Designing a minibinder against an iron chaperone

The target was an iron chaperone from Actinomycetes.

Target sequence: MDVDEYMAGVPAERRAVLEEVRTLCQRELTGFTEVIAYRMPSYLREGVAEVAFASQRQYISLYFLRRDVLDAHNLTGLDVGKGCIRYRRPEAIDLGLIRALLAATAASTGPVC

Starting binder: SFLEALAEEFAEAGIPQNFPLFFAIFYDFIDNNDPDDEEVKEFTRKIYKVLGKTGDPEIREKLREFLDEIMKD

Backbone model:
Amino acid sequence: MDVDEYMAGVPAERRAVLEEVRTLCQRELTGFTEVIAYRMPSYLREGVAEVAFASQRQYISLYFLRRDVLDAHNLTGLDVGKGCIRYRRPEAIDLGLIRALLAATAASTGPVC
Amino acid sequence: SFLEALAEEFAEAGIPQNFPLFFAIFYDFIDNNDPDDEEVKEFTRKIYKVLGKTGDPEIREKLREFLDEIMKD
């Protein structure tokens, strides 16, 4: 399975926004490799996954694995886990915020965790 | 099961640098699901096998810390 095949399997109500998320990942994460890891689109720099996203059964997960990235942004009101943001409604995804988090990832030299 | 697939992919990855994504996916799943004890036990057993095969002391320490954390809960 590749990322194109993954996207074709995404529920219709999530596909448009996740295609936009994918486009932002590709644009902001210069020098990263897009692969499927753990059955989800993942973005690797020097063999280390730093970003991933998934259409889960009940919600969308966006993973930002550089320690400093999520800590440096105002995520008030969002469903935040250890290294992820969860969205139960696709329309709640703020693409401006996602772009900012991706840009911060690309610029980060902090630990991945 | 989800945890079975996650543990299998981790064991097959061959590149320990994927730990951050593996950990984040596990905790994301646990935050929003309630896997039964047998599912968690089988997952833990698979990760202990990886620990036993890993020669890198930093990776072994990270795996041990992870296993200690999930066994407390």

All structures and binding outcomes described here were predicted by computation, and none was measured.

1. Under D28V+D31Q, interaction with the target was predicted to be strongly disfavored, and no reliable bound arrangement emerged. Both aspartates, on the binder's helix 2, had formed salt bridges with target R86, and D28 had also hydrogen-bonded to target Y59, S61 and Y63. Removing both charges probably dismantled this polar anchor, though the cost of each mutation could not be separated. The starting sequence remained the working design.

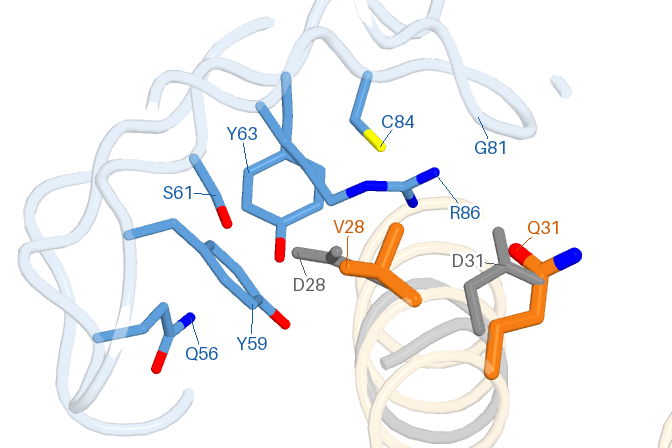
D28V+D31Q near target Y59, S61, Y63 and R86, with old side chains in gray, new ones in orange and target residues in blue. In every panel, a dashed line is a polar contact in that particular model; the text counts only contacts that most of the models share.

2. The sequence containing L6H was predicted to bind far more loosely and could not be placed with confidence. L6, on helix 1, had rested against target Y38. A more polar histidine may have suited that aromatic surface poorly or disturbed the binder's own packing. Leucine stayed.

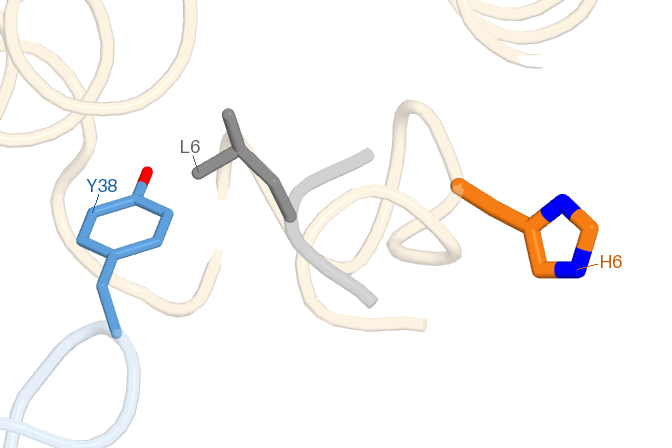
L6H beside target Y38, with the variant laid onto the earlier design's pose.

3. N18L was favorable for predicted binding. The asparagine on helix 2 had only grazed target Y38, G47 and A49, whereas leucine packed against Y38, plausibly a better match for the ring. Binder Q17 also gained a main-chain hydrogen bond with target A49, although binder E9 lost its hydrogen bond to the Y38 backbone and binder L21 its contact with target Y63. This candidate became the working design.

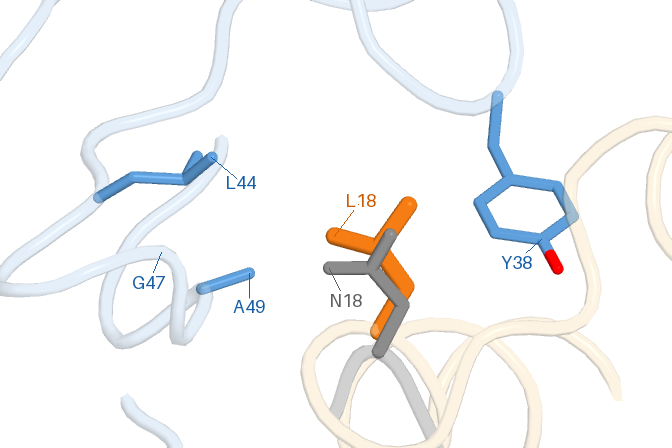
N18L with target Y38, L44, G47 and A49.

4. Under A13S+D31R, the modelled interaction was heavily disfavored. Position 13, on helix 1, brushed target Y38 with either side chain. R31, however, had no stable contact where aspartate had paired with target R86. Binder N32 lost its hydrogen bond to target R88, and binder P20 its packing on target L65 and C113; new helix 1 contacts with target Y38 and R39 did not compensate. Repulsion between arginines was a likely, but unisolated, cause. Neither mutation was kept.

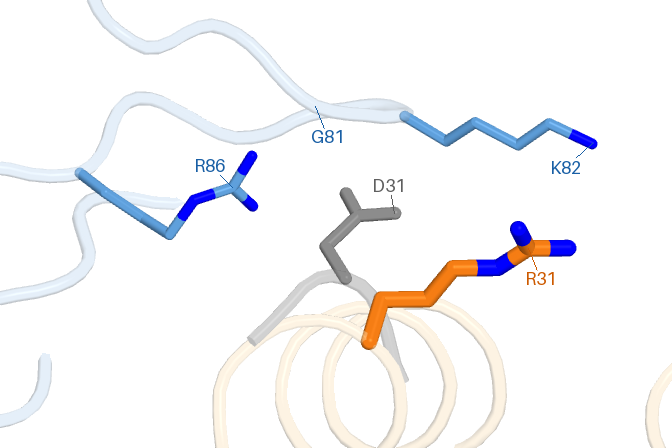
D31R near target K82 and R86.

5. The sequence containing E9M+F10L bound about as tightly as the working design in the prediction. On helix 1, M9 retained the glutamate's packing against target Y38 and reached target R39, while L10, like the phenylalanine, hardly met Y38. Binder L21 regained target Y63. The added contacts brought no clear benefit, and the pair was set aside.

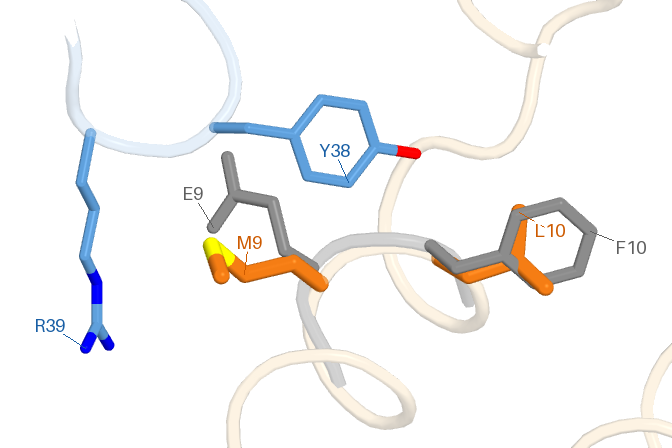
E9M+F10L beside target Y38 and R39.

6. P20D was highly unfavorable for predicted binding, leaving no trustworthy model of the complex. The proline on helix 2 had packed against target L65, V112 and C113. In this sequence, exchanging a rigid, nonpolar ring for a charge may have upset that packing or the local backbone. Proline was retained.

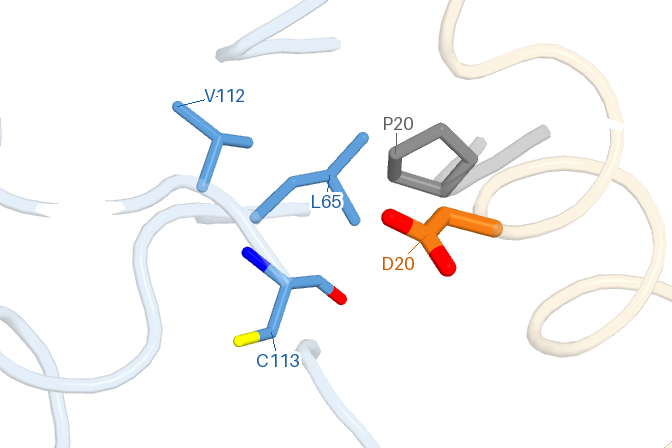
P20D with target L65, V112 and C113.

7. Under Y27W+N32M, interaction with the target was predicted to be favored. Both positions lay on helix 2. W27 packed against target K82, as tyrosine had. M32 gave up the asparagine's hydrogen bond to target R88, kept its contact with target Y59 and added packing on target R86. Lysine and arginine have long hydrocarbon stems, which a broad ring and a flexible methionine may have covered well. Neither mutation could be credited alone, and both joined N18L in the working design.

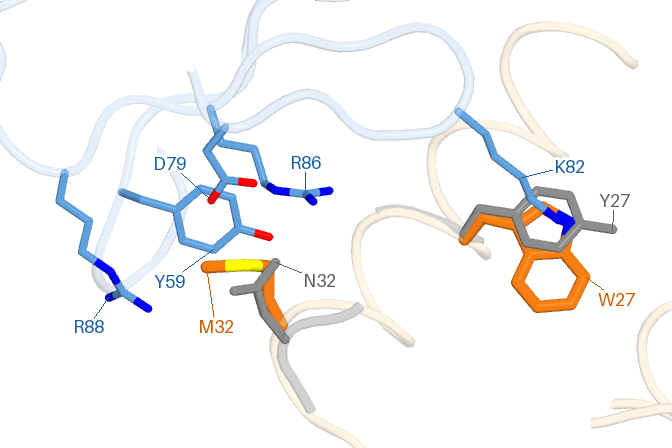
Y27W+N32M with target Y59, K82, R86 and R88.

8. The sequence containing W27Q was predicted to bind more loosely. Glutamine only skimmed target K82, where tryptophan had packed, suggesting that an aromatic face suited the lysine better. Contacts also shifted farther away: binder L6 and E9 left target Y38, while binder R64 met target Y38 and R39. Tryptophan stayed.

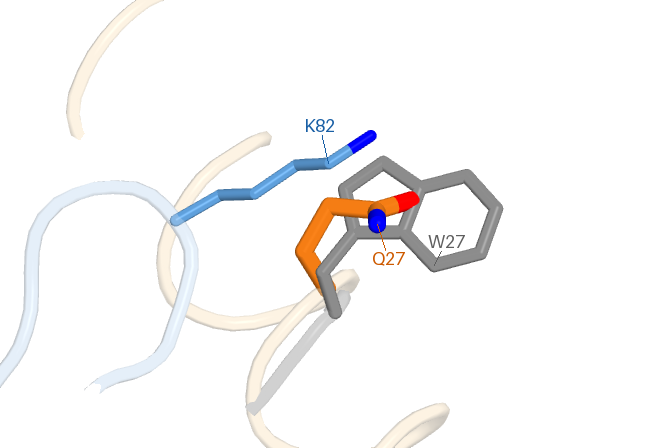
W27Q beside target K82.

9. F10Y+E69D was very unfavorable for computed binding. Y10 packed against target Y38, which phenylalanine had scarcely reached, but shortening E69 on helix 4 removed a salt bridge with target K82. This candidate alone could not show which change mattered, and it was discarded.

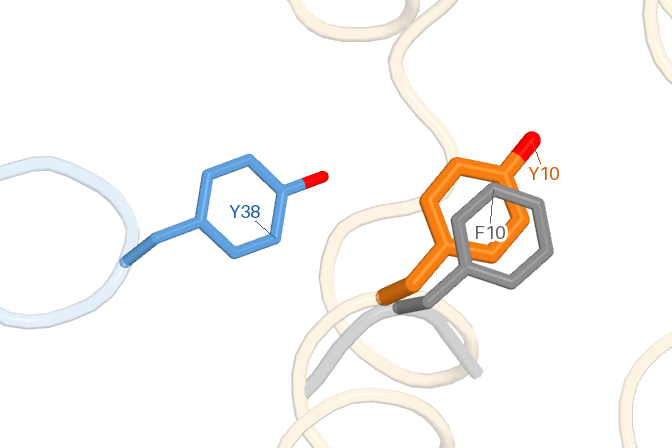
F10Y beside target Y38.

10. Under A24E+D31L, the predicted interaction was sharply disfavored, with no dependable binding geometry. A24, on helix 2, had sat against target Y63, where a larger, charged side chain may not have fitted. Leucine at 31 could not replace the salt bridge to target R86. Either could have been responsible, and neither was adopted.

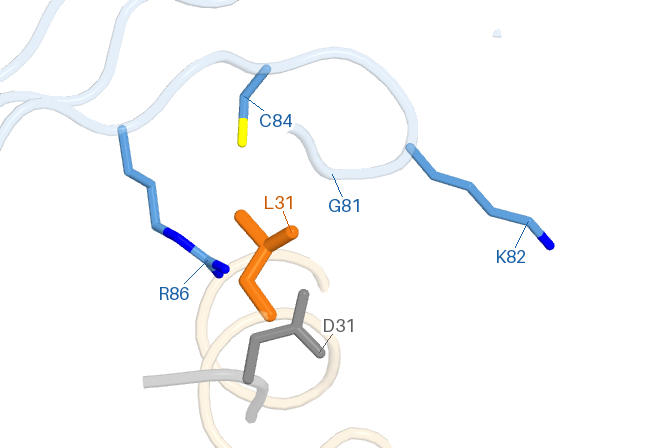
D31L near target K82, C84 and R86.

11. The sequence containing L21W was expected to bind far more loosely, and its position on the target was uncertain. L21, on helix 2, had nestled among target Y38, A49, A52, Y63 and L65. Tryptophan was probably too bulky for this hydrophobic pocket, so leucine remained.

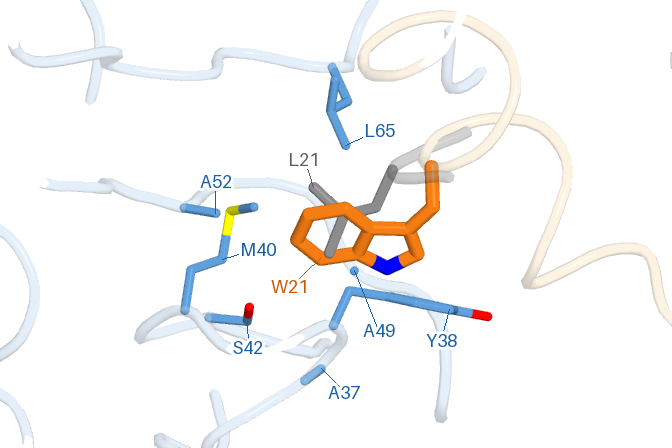
L21W among target Y38, M40, A49, A52 and L65.

12. E69D was roughly neutral for predicted binding. Aspartate again made no lasting contact in place of the salt bridge to target K82, so that bridge appeared dispensable. This pointed to F10Y, alone or in combination, as the source of the loss in candidate 9, although its contacts did not explain why. The working design kept E69.

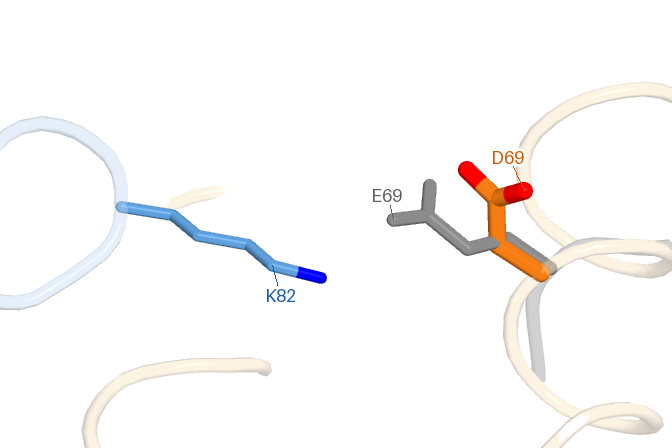
E69D near target K82.

13. Under L21K, interaction was predicted to be strongly disfavored, and no credible complex formed. Lysine would have buried a charge in the pocket that leucine had filled between target Y38, A52 and L65. Together with L21W, this suggested that the site needed both moderate size and nonpolar character. Leucine again stayed.

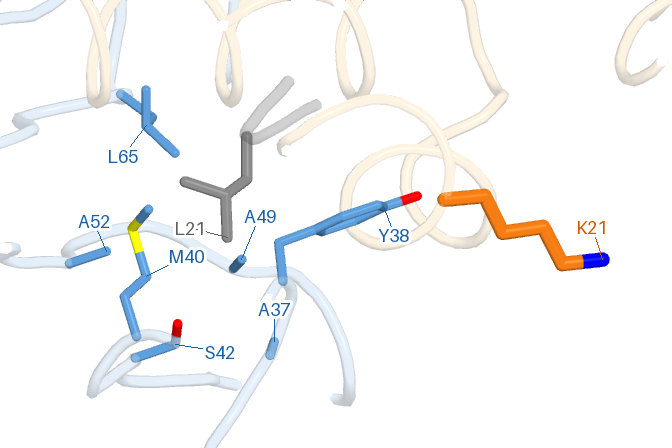
L21K among target Y38, M40, A49, A52 and L65, with the variant laid onto the earlier design's pose.

14. The sequence containing Q17G+P20D bound with essentially unchanged tightness in the model. G17 lost the glutamine's packing on target G47 and V48 but preserved the hydrogen bond to target A49, which needed only backbone atoms. D20 still touched target V112 and C113, though not L65, and binder L18 gained target A37 and L44. The aspartate that had been so costly in candidate 6 was therefore tolerated here. Glycine's flexibility may have allowed an adjustment, but W27 and M32 were now present too, so the cause remained open. The pair was not carried forward.

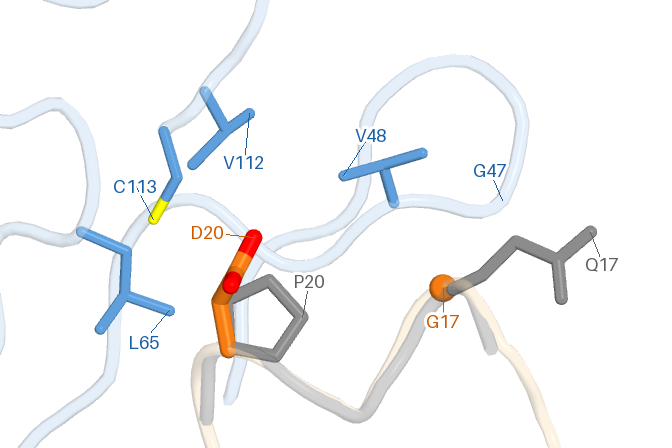
Q17G+P20D with target G47, V48, L65, V112 and C113.

15. F22R+D28Q was highly unfavorable for modelled binding and gave no convincing placement. On helix 2, arginine replaced a phenylalanine that had packed on target Y38. Glutamine at 28 could still form hydrogen bonds in principle, but it lacked the charge for target R86 and may have been too long for target Y59, S61 and Y63. The two effects were not separated, and both mutations were dropped.

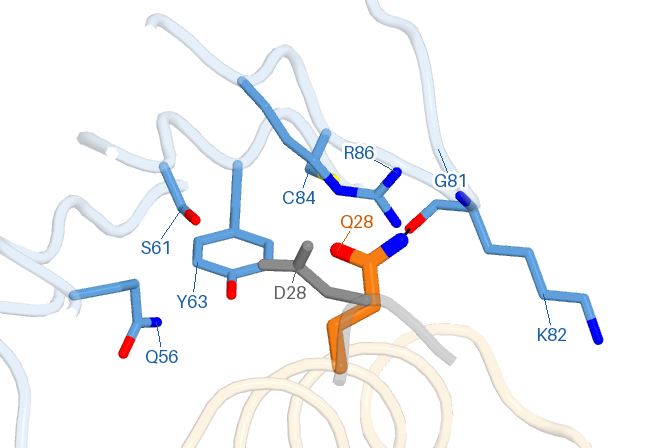
D28Q near target S61, Y63, C84 and R86.

16. Under F29Y, the predicted interaction was largely unaffected. Neither side chain at this helix 2 position made a persistent contact with the target, so the added hydroxyl probably had little to offer the interface. Phenylalanine was kept.

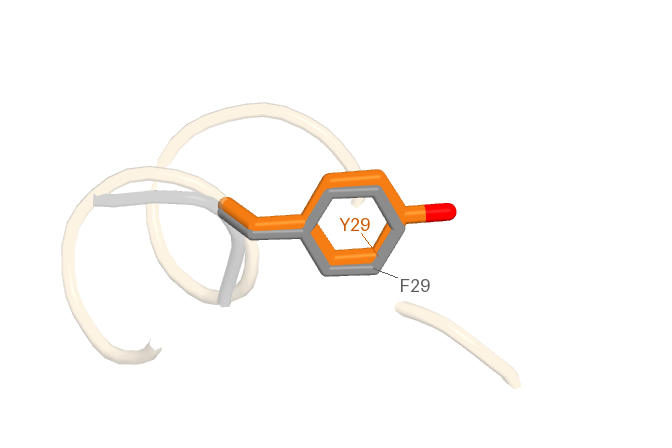
F29Y, with no target residue close enough to be drawn.

The best design overall was candidate 7, carrying N18L+Y27W+N32M. It was predicted to bind far better than the starting sequence, with a confidently modelled interface.

Final binder: SFLEALAEEFAEAGIPQLFPLFFAIFWDFIDMNDPDDEEVKEFTRKIYKVLGKTGDPEIREKLREFLDEIMKD

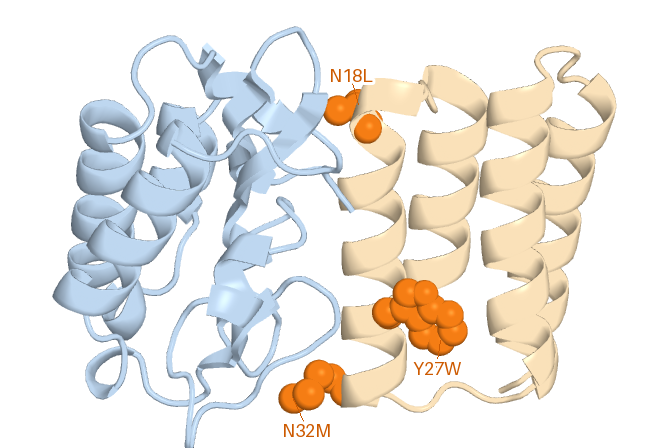
The whole final complex, with the target in pale blue, the binder in pale orange and side chains that differ from the start as orange spheres.

The predictions favored a binder whose helix 2 carried most of the interface. At one end, they favored nonpolar side chains around target Y38: leucine at binder positions 6 and 18, supported by F22 and I25, with a medium-sized leucine at 21 filling the neighboring pocket. Binder A24 lay against target Y63, and the backbone of position 17 bonded to target A49. Proline was the safer choice at 20, where tolerance of aspartate depended on context.

At the other end, the predictions favored binder D28 and D31 facing target R86, with D28 also bonding to target Y59, S61 and Y63. Every candidate that replaced either aspartate fared far worse, though each carried a second mutation. Beside these acids, the preferred combination was an aromatic W27 against target K82 and a flexible, nonpolar M32 against target Y59 and R86.

The changes to avoid were bulk or charge at 21, histidine at 6, glutamine at 27, loss of the acids facing target R86, and probably tyrosine at 10. Conservative changes at 29 and 69 made little predicted difference.